# Designing a nanobody against a YokE-like PH domain protein

The target was a YokE-like PH domain-containing protein from Loigolactobacillus bifermentans.

Target sequence: MLEPVSHGSIWDEVIEMNTYLEIIENQQAQFCYTNLYFTADSLQLTYTAGKQSTRRDTLDLTQIKQGIQDEFLGATRISFHYGDREYVFFSQGNGIIEYLTDHLGDQLVKIARTENAS

Starting nanobody (both chains numbered sequentially, not by an antibody scheme): QVQLQESGGGLVQAGGSLRLSCTASGRADSIKLMGWFRQAPGKEREFVATVFIPLGLTDYADSVKGRFTISRDNAKNTVYLQMNSLKPEDTAVYYCAALVSTAGTGIEDYDYWGQGTQVTVSS

Predicted starting complex, target first:
């Protein structure tokens, strides 16, 4: 039986987002465009890595570590670790930061950096 | 290893325009930030503009907002600084800089620097 999946919508309980994501693993970074949504216990990521097949990451929320909210070029950035990977999200005016903080808020440590790009 | 080459500096009258170019070579595909800094005689090097290469996010010093525009051409590993409405206060050596990480964005975080190009704005 297929479970219904709704797109990000004001009147649905499950909201999907699409945003750019940097994944850092083994000191190598890749930039990709991901669909993401939260379930009760996981974060679901679906993205394409280069010309390879579509990748899906299911992140157990209890295993997300070292969540940080800071600033990058005067805009909000959120990062966290999962296993050997670091996932990095950047503010793009699409609501991604608010979406992430709504679901990860108590796992994120806010850090004020002395970065002064503005 | 990244190498940066600036071009486009020169002498211009106040109110005029110049366009600076910076081309990256070597491991240019590792660059996350490219930007411009400037240093006038007797002053510290200061931030002018930067662009986040993967997403095109930009930032500017308050003193140049509305007059300067940074842009990128990722296919050519090149960034441009279009400088309009130039003032004598813009006189400086302009340095291209590149950063291969997103851990910081301050002047002390930039890994690679060009040799600079002189911009002189006469009254």
């Amino acid at each position: 039986m297929l479970e219904p999946v709704s797109h990000g919508s004001i009147w649905d309980e499950v909201i999907e987002m699409n945003t750019y994501l940097e994944i850092i693993e083994n000191q190598q970074a890749q930039f990709c465009y991901t669909n993401l949504y939260f379930t009760a216990d996981s974060l679901q990521l679906t993205y394409t890595a280069g010309k390879q097949s579509t990748r899906r990451d299911t992140l157990d929320l209890t295993q997300i570590k070292q969540g940080i909210q800071d600033e990058f070029l005067g805009a909000t950035r959120i990062s966290f670790h999962y296993g050997d990977r670091e996932y990095v999200f950047f503010s793009q005016g699409n609501g991604i930061i608010e979406y992430l903080t709504d679901h990860l808020g108590d796992q994120l440590v806010k850090i004020a950096r002395t970065e002064n790009a503005s | 290893q990244v190498q940066l080459q600036e071009s486009g500096g020169g002498l211009v009258q106040a109110g005029g325009s110049l366009r600076l170019s910076c081309t990256a070579s070597g491991r240019a595909d590792s660059i996350k930030l490219m930007g411009w800094f400037r240093q006038a005689p007797g002053k510290e090097r200061e931030f002018v503009a930067t662009v986040f290469i993967p997403l095109g996010l930009t930032d500017y010093a308050d003193s140049v907002k509305g007059r300067f525009t940074i842009s990128r051409d990722n296919a050519k590993n090149t960034v441009y600084l279009q400088m309009n409405s130039l003032k004598p206060e813009d006189t400086a050596v302009y340095y291209c800089a590149a950063l291969v990480s997103t851990a910081g964005t301050g002047i002390e975080d930039y890994d690679y620097w060009g040799q600079g190009t002189q911009v002189t704005v006469s009254s």

All structures and binding changes described here were computational predictions, not experimental observations.

## 1. F52W and T105N

In the starting design, which served as the first lead, F52 in CDR2 lay against the target's F31, F72, L73 and F90, while T105 in CDR3 touched F72 and L73. Both were mutated together.

Predicted affinity fell sharply, and the variant could not be placed reliably on the target. Tryptophan may have crowded this hydrophobic patch, or asparagine may have been too polar for it; the effects could not be separated.

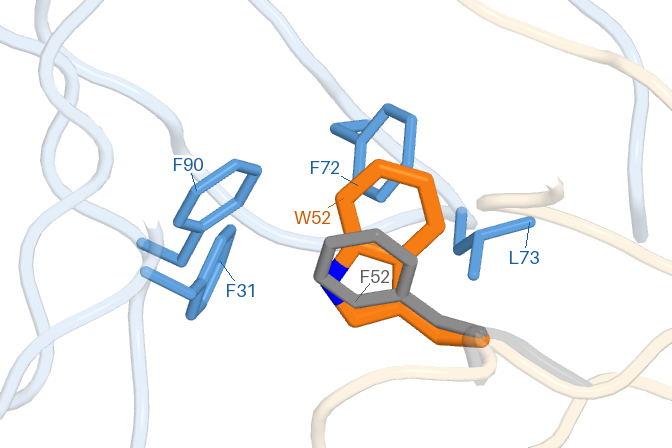
F52W beside target F31, F72, L73 and F90, with the old side chain gray, the new one orange and target residues blue. Here and below, any dashes link polar atoms that lie close in one sampled model; the discussion ignores those that don't recur across predictions.

## 2. L55S

L55, also in CDR2, rested on the aromatic rings of target Y20, F31 and F90.

With serine there, the nanobody was expected to be a much weaker binder, and no dependable binding mode emerged. A small hydroxyl side chain probably could not cover the rings as leucine had.

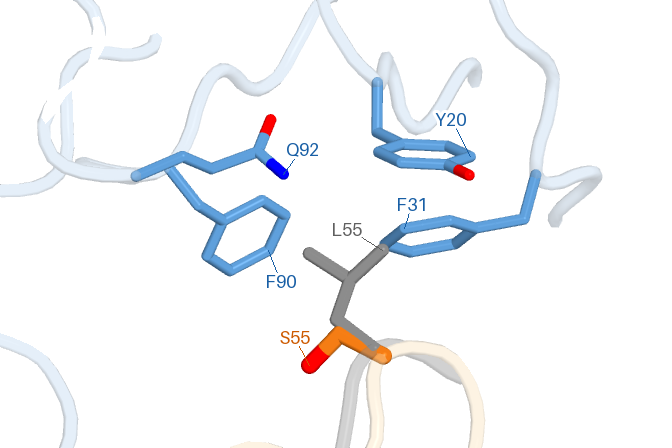
L55S near target Y20, F31 and F90.

## 3. F52L and T102V

This variant changed F52, the contact with target F31, F72, L73 and F90, along with T102 in CDR3, which touched target F72 and formed a backbone hydrogen bond with R77.

Predicted affinity dropped steeply, leaving the complex uncertain. Both replacements were hydrophobic, but leucine lacks a flat ring and valine lacks threonine's hydroxyl. Either difference could have mattered.

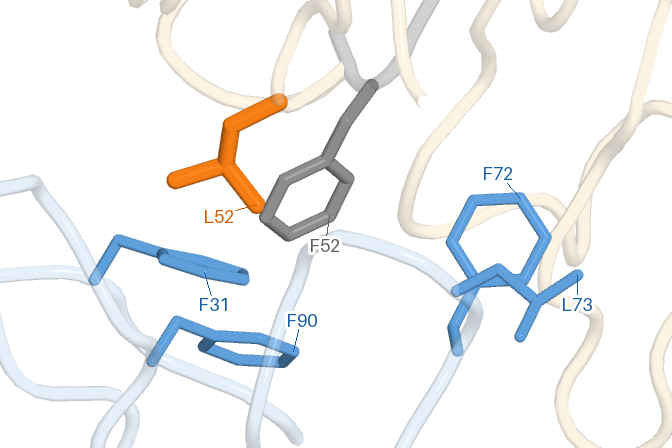
F52L among target F31, F72, L73 and F90.

## 4. T102Y and G104R

Both mutations lay in CDR3. T102 contacted target F72 and R77, whereas G104, with no side chain, only grazed target R113.

The variant was expected to be a stronger binder and became the current lead. Y102 lay against target E22 and hydrogen-bonded to it. R104 formed salt bridges with target D70 and E86, hydrogen-bonded to S79, and leaned on I68 and R77. The acidic partners plausibly outweighed repulsion from R77, although neither mutation was tested alone.

Elsewhere, binder L57 gained contact with target L73 and A75, while binder L33 drew away from F72 and L73, and T105 from F72.

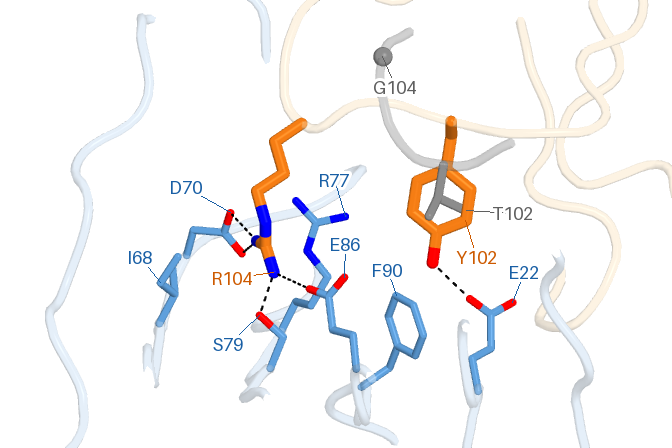
G104R and T102Y with target E22, I68, D70, R77, S79 and E86.

## 5. K32R

K32 in CDR1 made only marginal contact with target E22 and A29.

Arginine raised predicted affinity substantially, and this variant became the current lead, retaining Y102 and R104. R32 formed a salt bridge with E22. Since the charge was unchanged, arginine's longer reach and broad guanidinium group were the likely advantage. Binder Y102 gave up its hydrogen bond to E22 and settled against target I24, while R104 gained a backbone hydrogen bond with target R77.

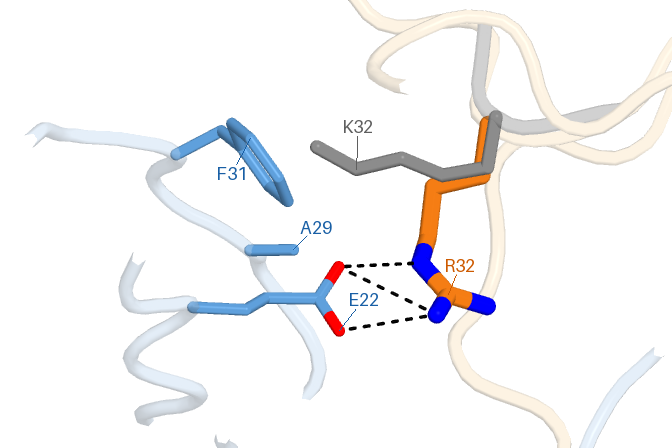
K32R near target E22, A29 and F31.

## 6. R32N and Y102T

Here R32, the partner of target E22, became neutral, and Y102, which lay on target I24, reverted to threonine.

A much weaker binder was predicted, with a shifted pose. N32 and T102 both hydrogen-bonded to E22, and T102 recovered its contacts with target F72 and R77, but binder R104 lost its packing and backbone hydrogen bond with R77. Neutral hydrogen bonds may have been a poor substitute for the salt bridge, though removing tyrosine could also have been responsible.

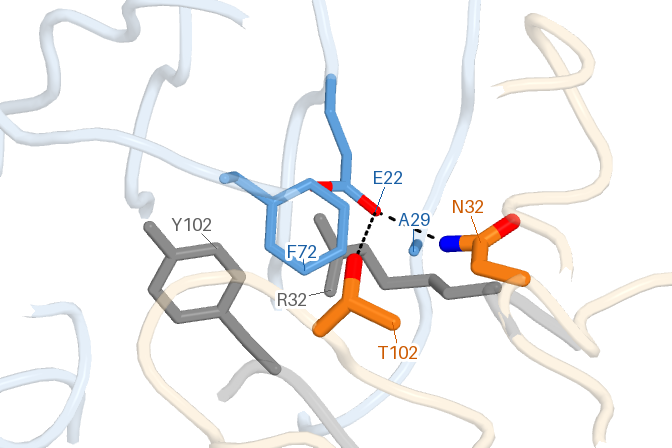
Y102T and R32N with target E22, A29 and F72.

## 7. P54W and Y102L

In the current lead, P54 of CDR2 touched target F31, and Y102 touched I24. Both were replaced with other hydrophobic residues.

Predicted affinity fell far below the lead's, and no trustworthy complex was obtained. Exchanging proline for bulky tryptophan might have altered the loop carrying F52 and L55, but the loss of tyrosine's ring was another possible cause.

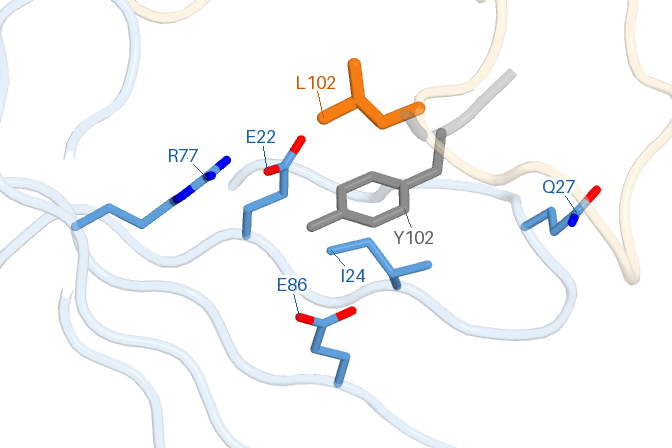
Y102L near target E22, I24 and Q27.

## 8. P54V and R104T

Valine replaced the proline beside target F31. Threonine replaced R104, which bridged target D70 and E86 and also contacted I68, R77 and S79.

This pair was expected to bind far more weakly, and its position on the target remained unresolved. Short, uncharged threonine could not have kept the salt bridges, a plausible cost, although the proline mutation may have contributed.

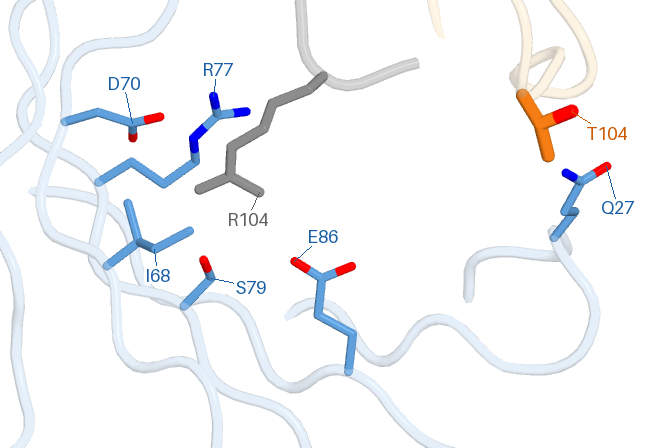
R104T with target I68, D70, R77, S79 and E86.

## 9. L55R

This mutation put a long, charged side chain where leucine had covered target Y20, F31 and F90.

The result was a large fall in predicted affinity, without a credible bound structure. Arginine can interact with aromatic rings, but burying its charge here was probably costly. Together with L55S, this suggested a need for a nonpolar side chain.

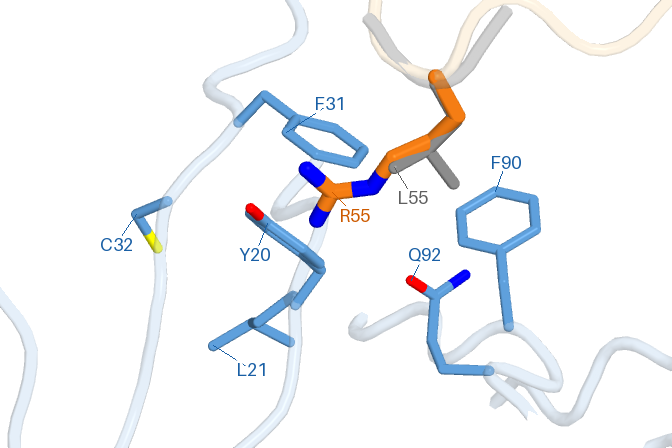
L55R near target Y20, F31, F90 and Q92.

## 10. P54F and Y102N

P54, next to target F31, became aromatic, while Y102, next to target I24, became small and polar.

The variant was predicted to be a far weaker binder and could not be docked with confidence. Asparagine seemed a poor partner for isoleucine, and phenylalanine may have disturbed CDR2. Because this and the earlier proline mutations came paired with other changes, proline's own importance remained unclear.

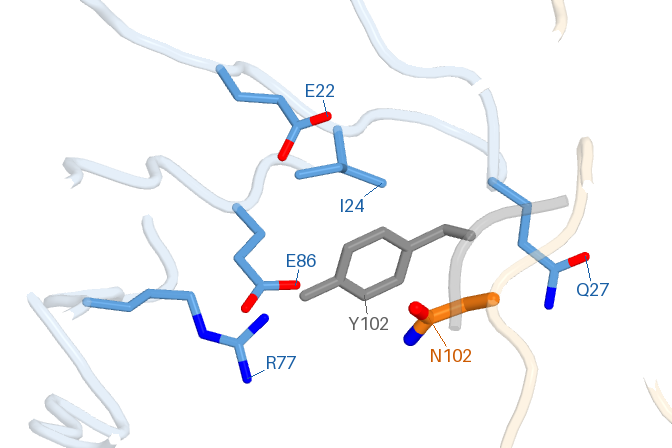
Y102N near target E22, I24 and Q27.

## 11. F52I

F52, which contacted target F31, F72 and F90 in the current lead, was now mutated alone.

Predicted affinity declined sharply, and the binding mode was left undetermined. Hydrophobicity was evidently not enough: branched isoleucine probably could not fit among the target's rings as phenylalanine did. A preference for that size and shape was also consistent with the tryptophan and leucine variants.

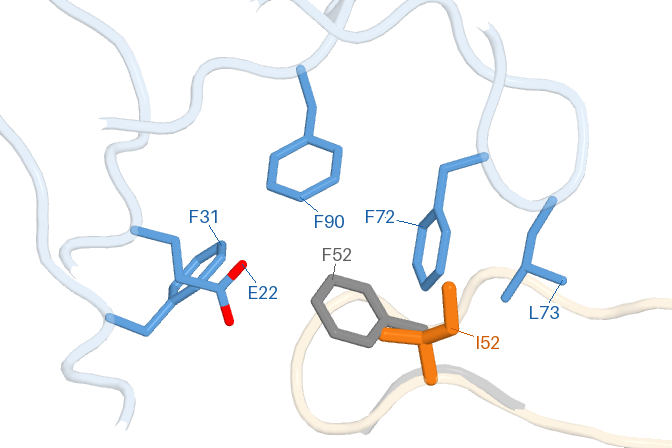
F52I among target F31, F72, L73 and F90.

## 12. Y102V

Valine replaced the tyrosine lying against target I24, with no accompanying mutation.

The nanobody was expected to be a much weaker binder. Yet V102 still touched I24 and also reached target Q27, so the contacts did not explain the loss. Tyrosine may have filled the space or supported CDR3 better than the smaller side chains tried there.

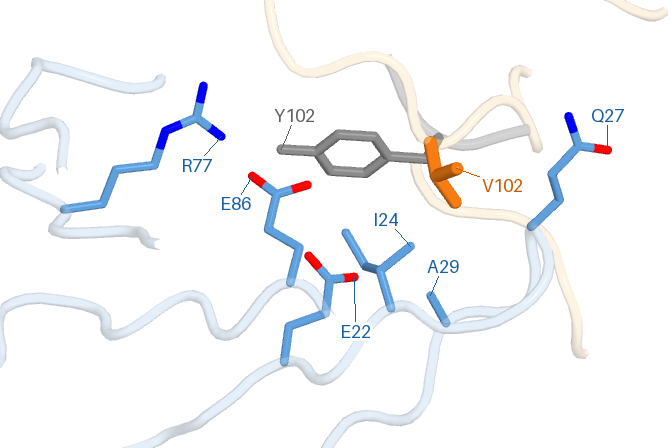
Y102V with target E22, I24, Q27 and A29.

## 13. F52V and L55V

Both CDR2 residues were shortened: F52, which met target F31, F72 and F90, and L55, which met Y20, F31 and F90.

Predicted affinity fell heavily, and no convincing pose was found. The valines probably left too much of the aromatic patch uncovered. Given the result for F52I, this variant could not show whether position 55 alone tolerated valine.

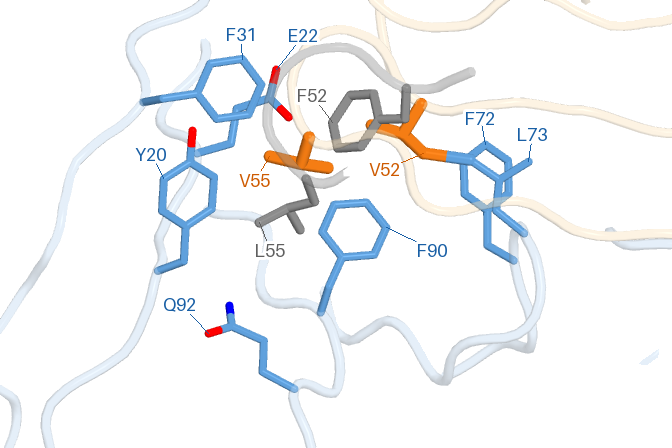
F52V and L55V beside target Y20, F31, F72 and F90.

## 14. Y102H and R104F

Histidine replaced Y102 beside target I24, and phenylalanine replaced R104, the center of the polar network with target D70, S79 and E86.

A far weaker binder was expected. H102 kept the I24 contact, but F104 lost arginine's interactions and merely brushed target F72. Bulk without charge appeared unsuited to the acidic site, although histidine could have shared the blame.

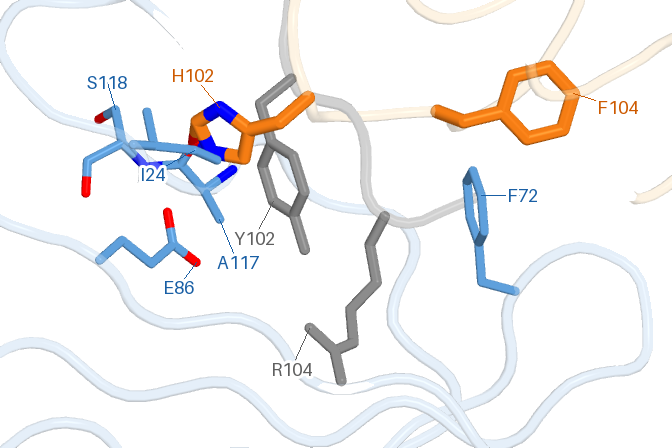
R104F and Y102H with target I24, F72 and E86.

## 15. L33V

L33 in CDR1 had only slight contact with target F72 and L73 in the current lead.

Shortening it lowered predicted affinity greatly. V33 actually made closer contact with F72, while binder R104 stopped resting against target R77. Leucine may have helped position the neighboring loops, but these small contact changes did not clearly account for so large a loss.

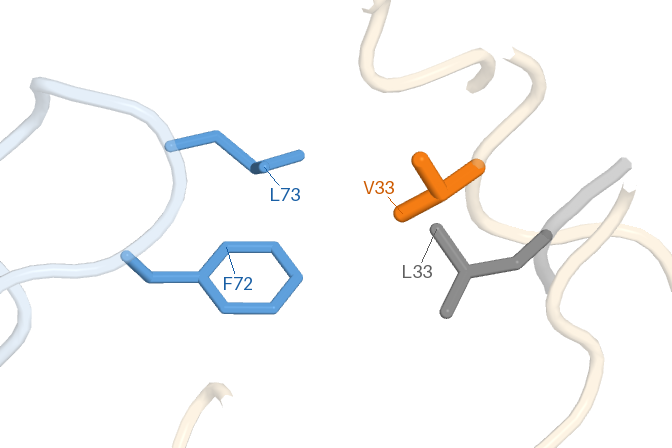
L33V beside target F72 and L73.

## 16. L57I

L57 in CDR2 lay against target L73 and A75. Isoleucine kept its size but moved the branch point.

Predicted affinity fell, though less severely than in the other losses. I57 kept A75 but traded L73 for target F90; binder L33 gained contact with target F72, and L55 with Q92. The added contacts did not compensate, perhaps because leucine fitted L73 better.

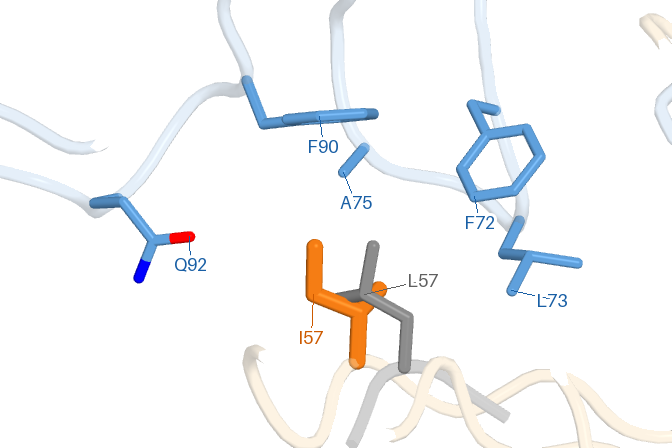
L57I near target L73, A75 and F90.

## What this target wants from a binder

The best design was variant 5, carrying K32R, T102Y and G104R. It was expected to be a much stronger binder than the start, although its interface was predicted with only moderate confidence.

Final sequence: QVQLQESGGGLVQAGGSLRLSCTASGRADSIRLMGWFRQAPGKEREFVATVFIPLGLTDYADSVKGRFTISRDNAKNTVYLQMNSLKPEDTAVYYCAALVSYARTGIEDYDYWGQGTQVTVSS

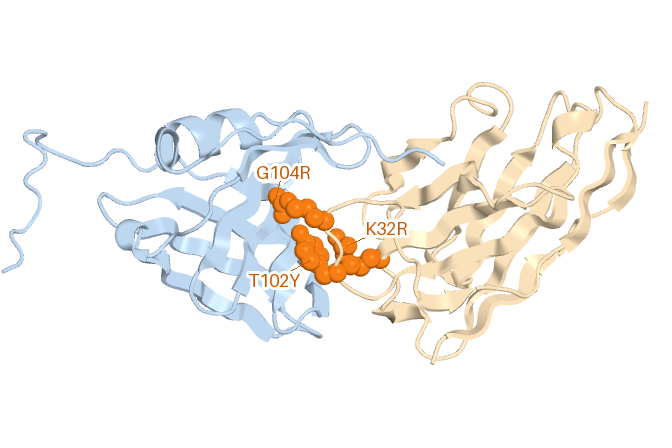
The final complex, with the target pale blue, the binder pale orange and side chains differing from the start shown as orange spheres.

The predictions favored a hydrophobic CDR2 over the target's Y20, F31, F72 and F90, with phenylalanine at binder position 52 and leucine at 55. Leucine was also preferred at 57, against target L73 and A75, and at 33. Proline at 54 was worth retaining, though it was never tested alone.

Around that patch, they favored arginine at binder position 32 for target E22, tyrosine at 102 against I24, and arginine at 104 for D70 and E86. The support for R104 came from its contacts and from paired mutations.

The changes to avoid were polar or charged residues at 55, loss of the ring at 52, smaller residues at 102, and probably removal of either arginine. Even conservative swaps to valine or isoleucine lowered predicted affinity, so side-chain shape appeared to matter as well as hydrophobicity.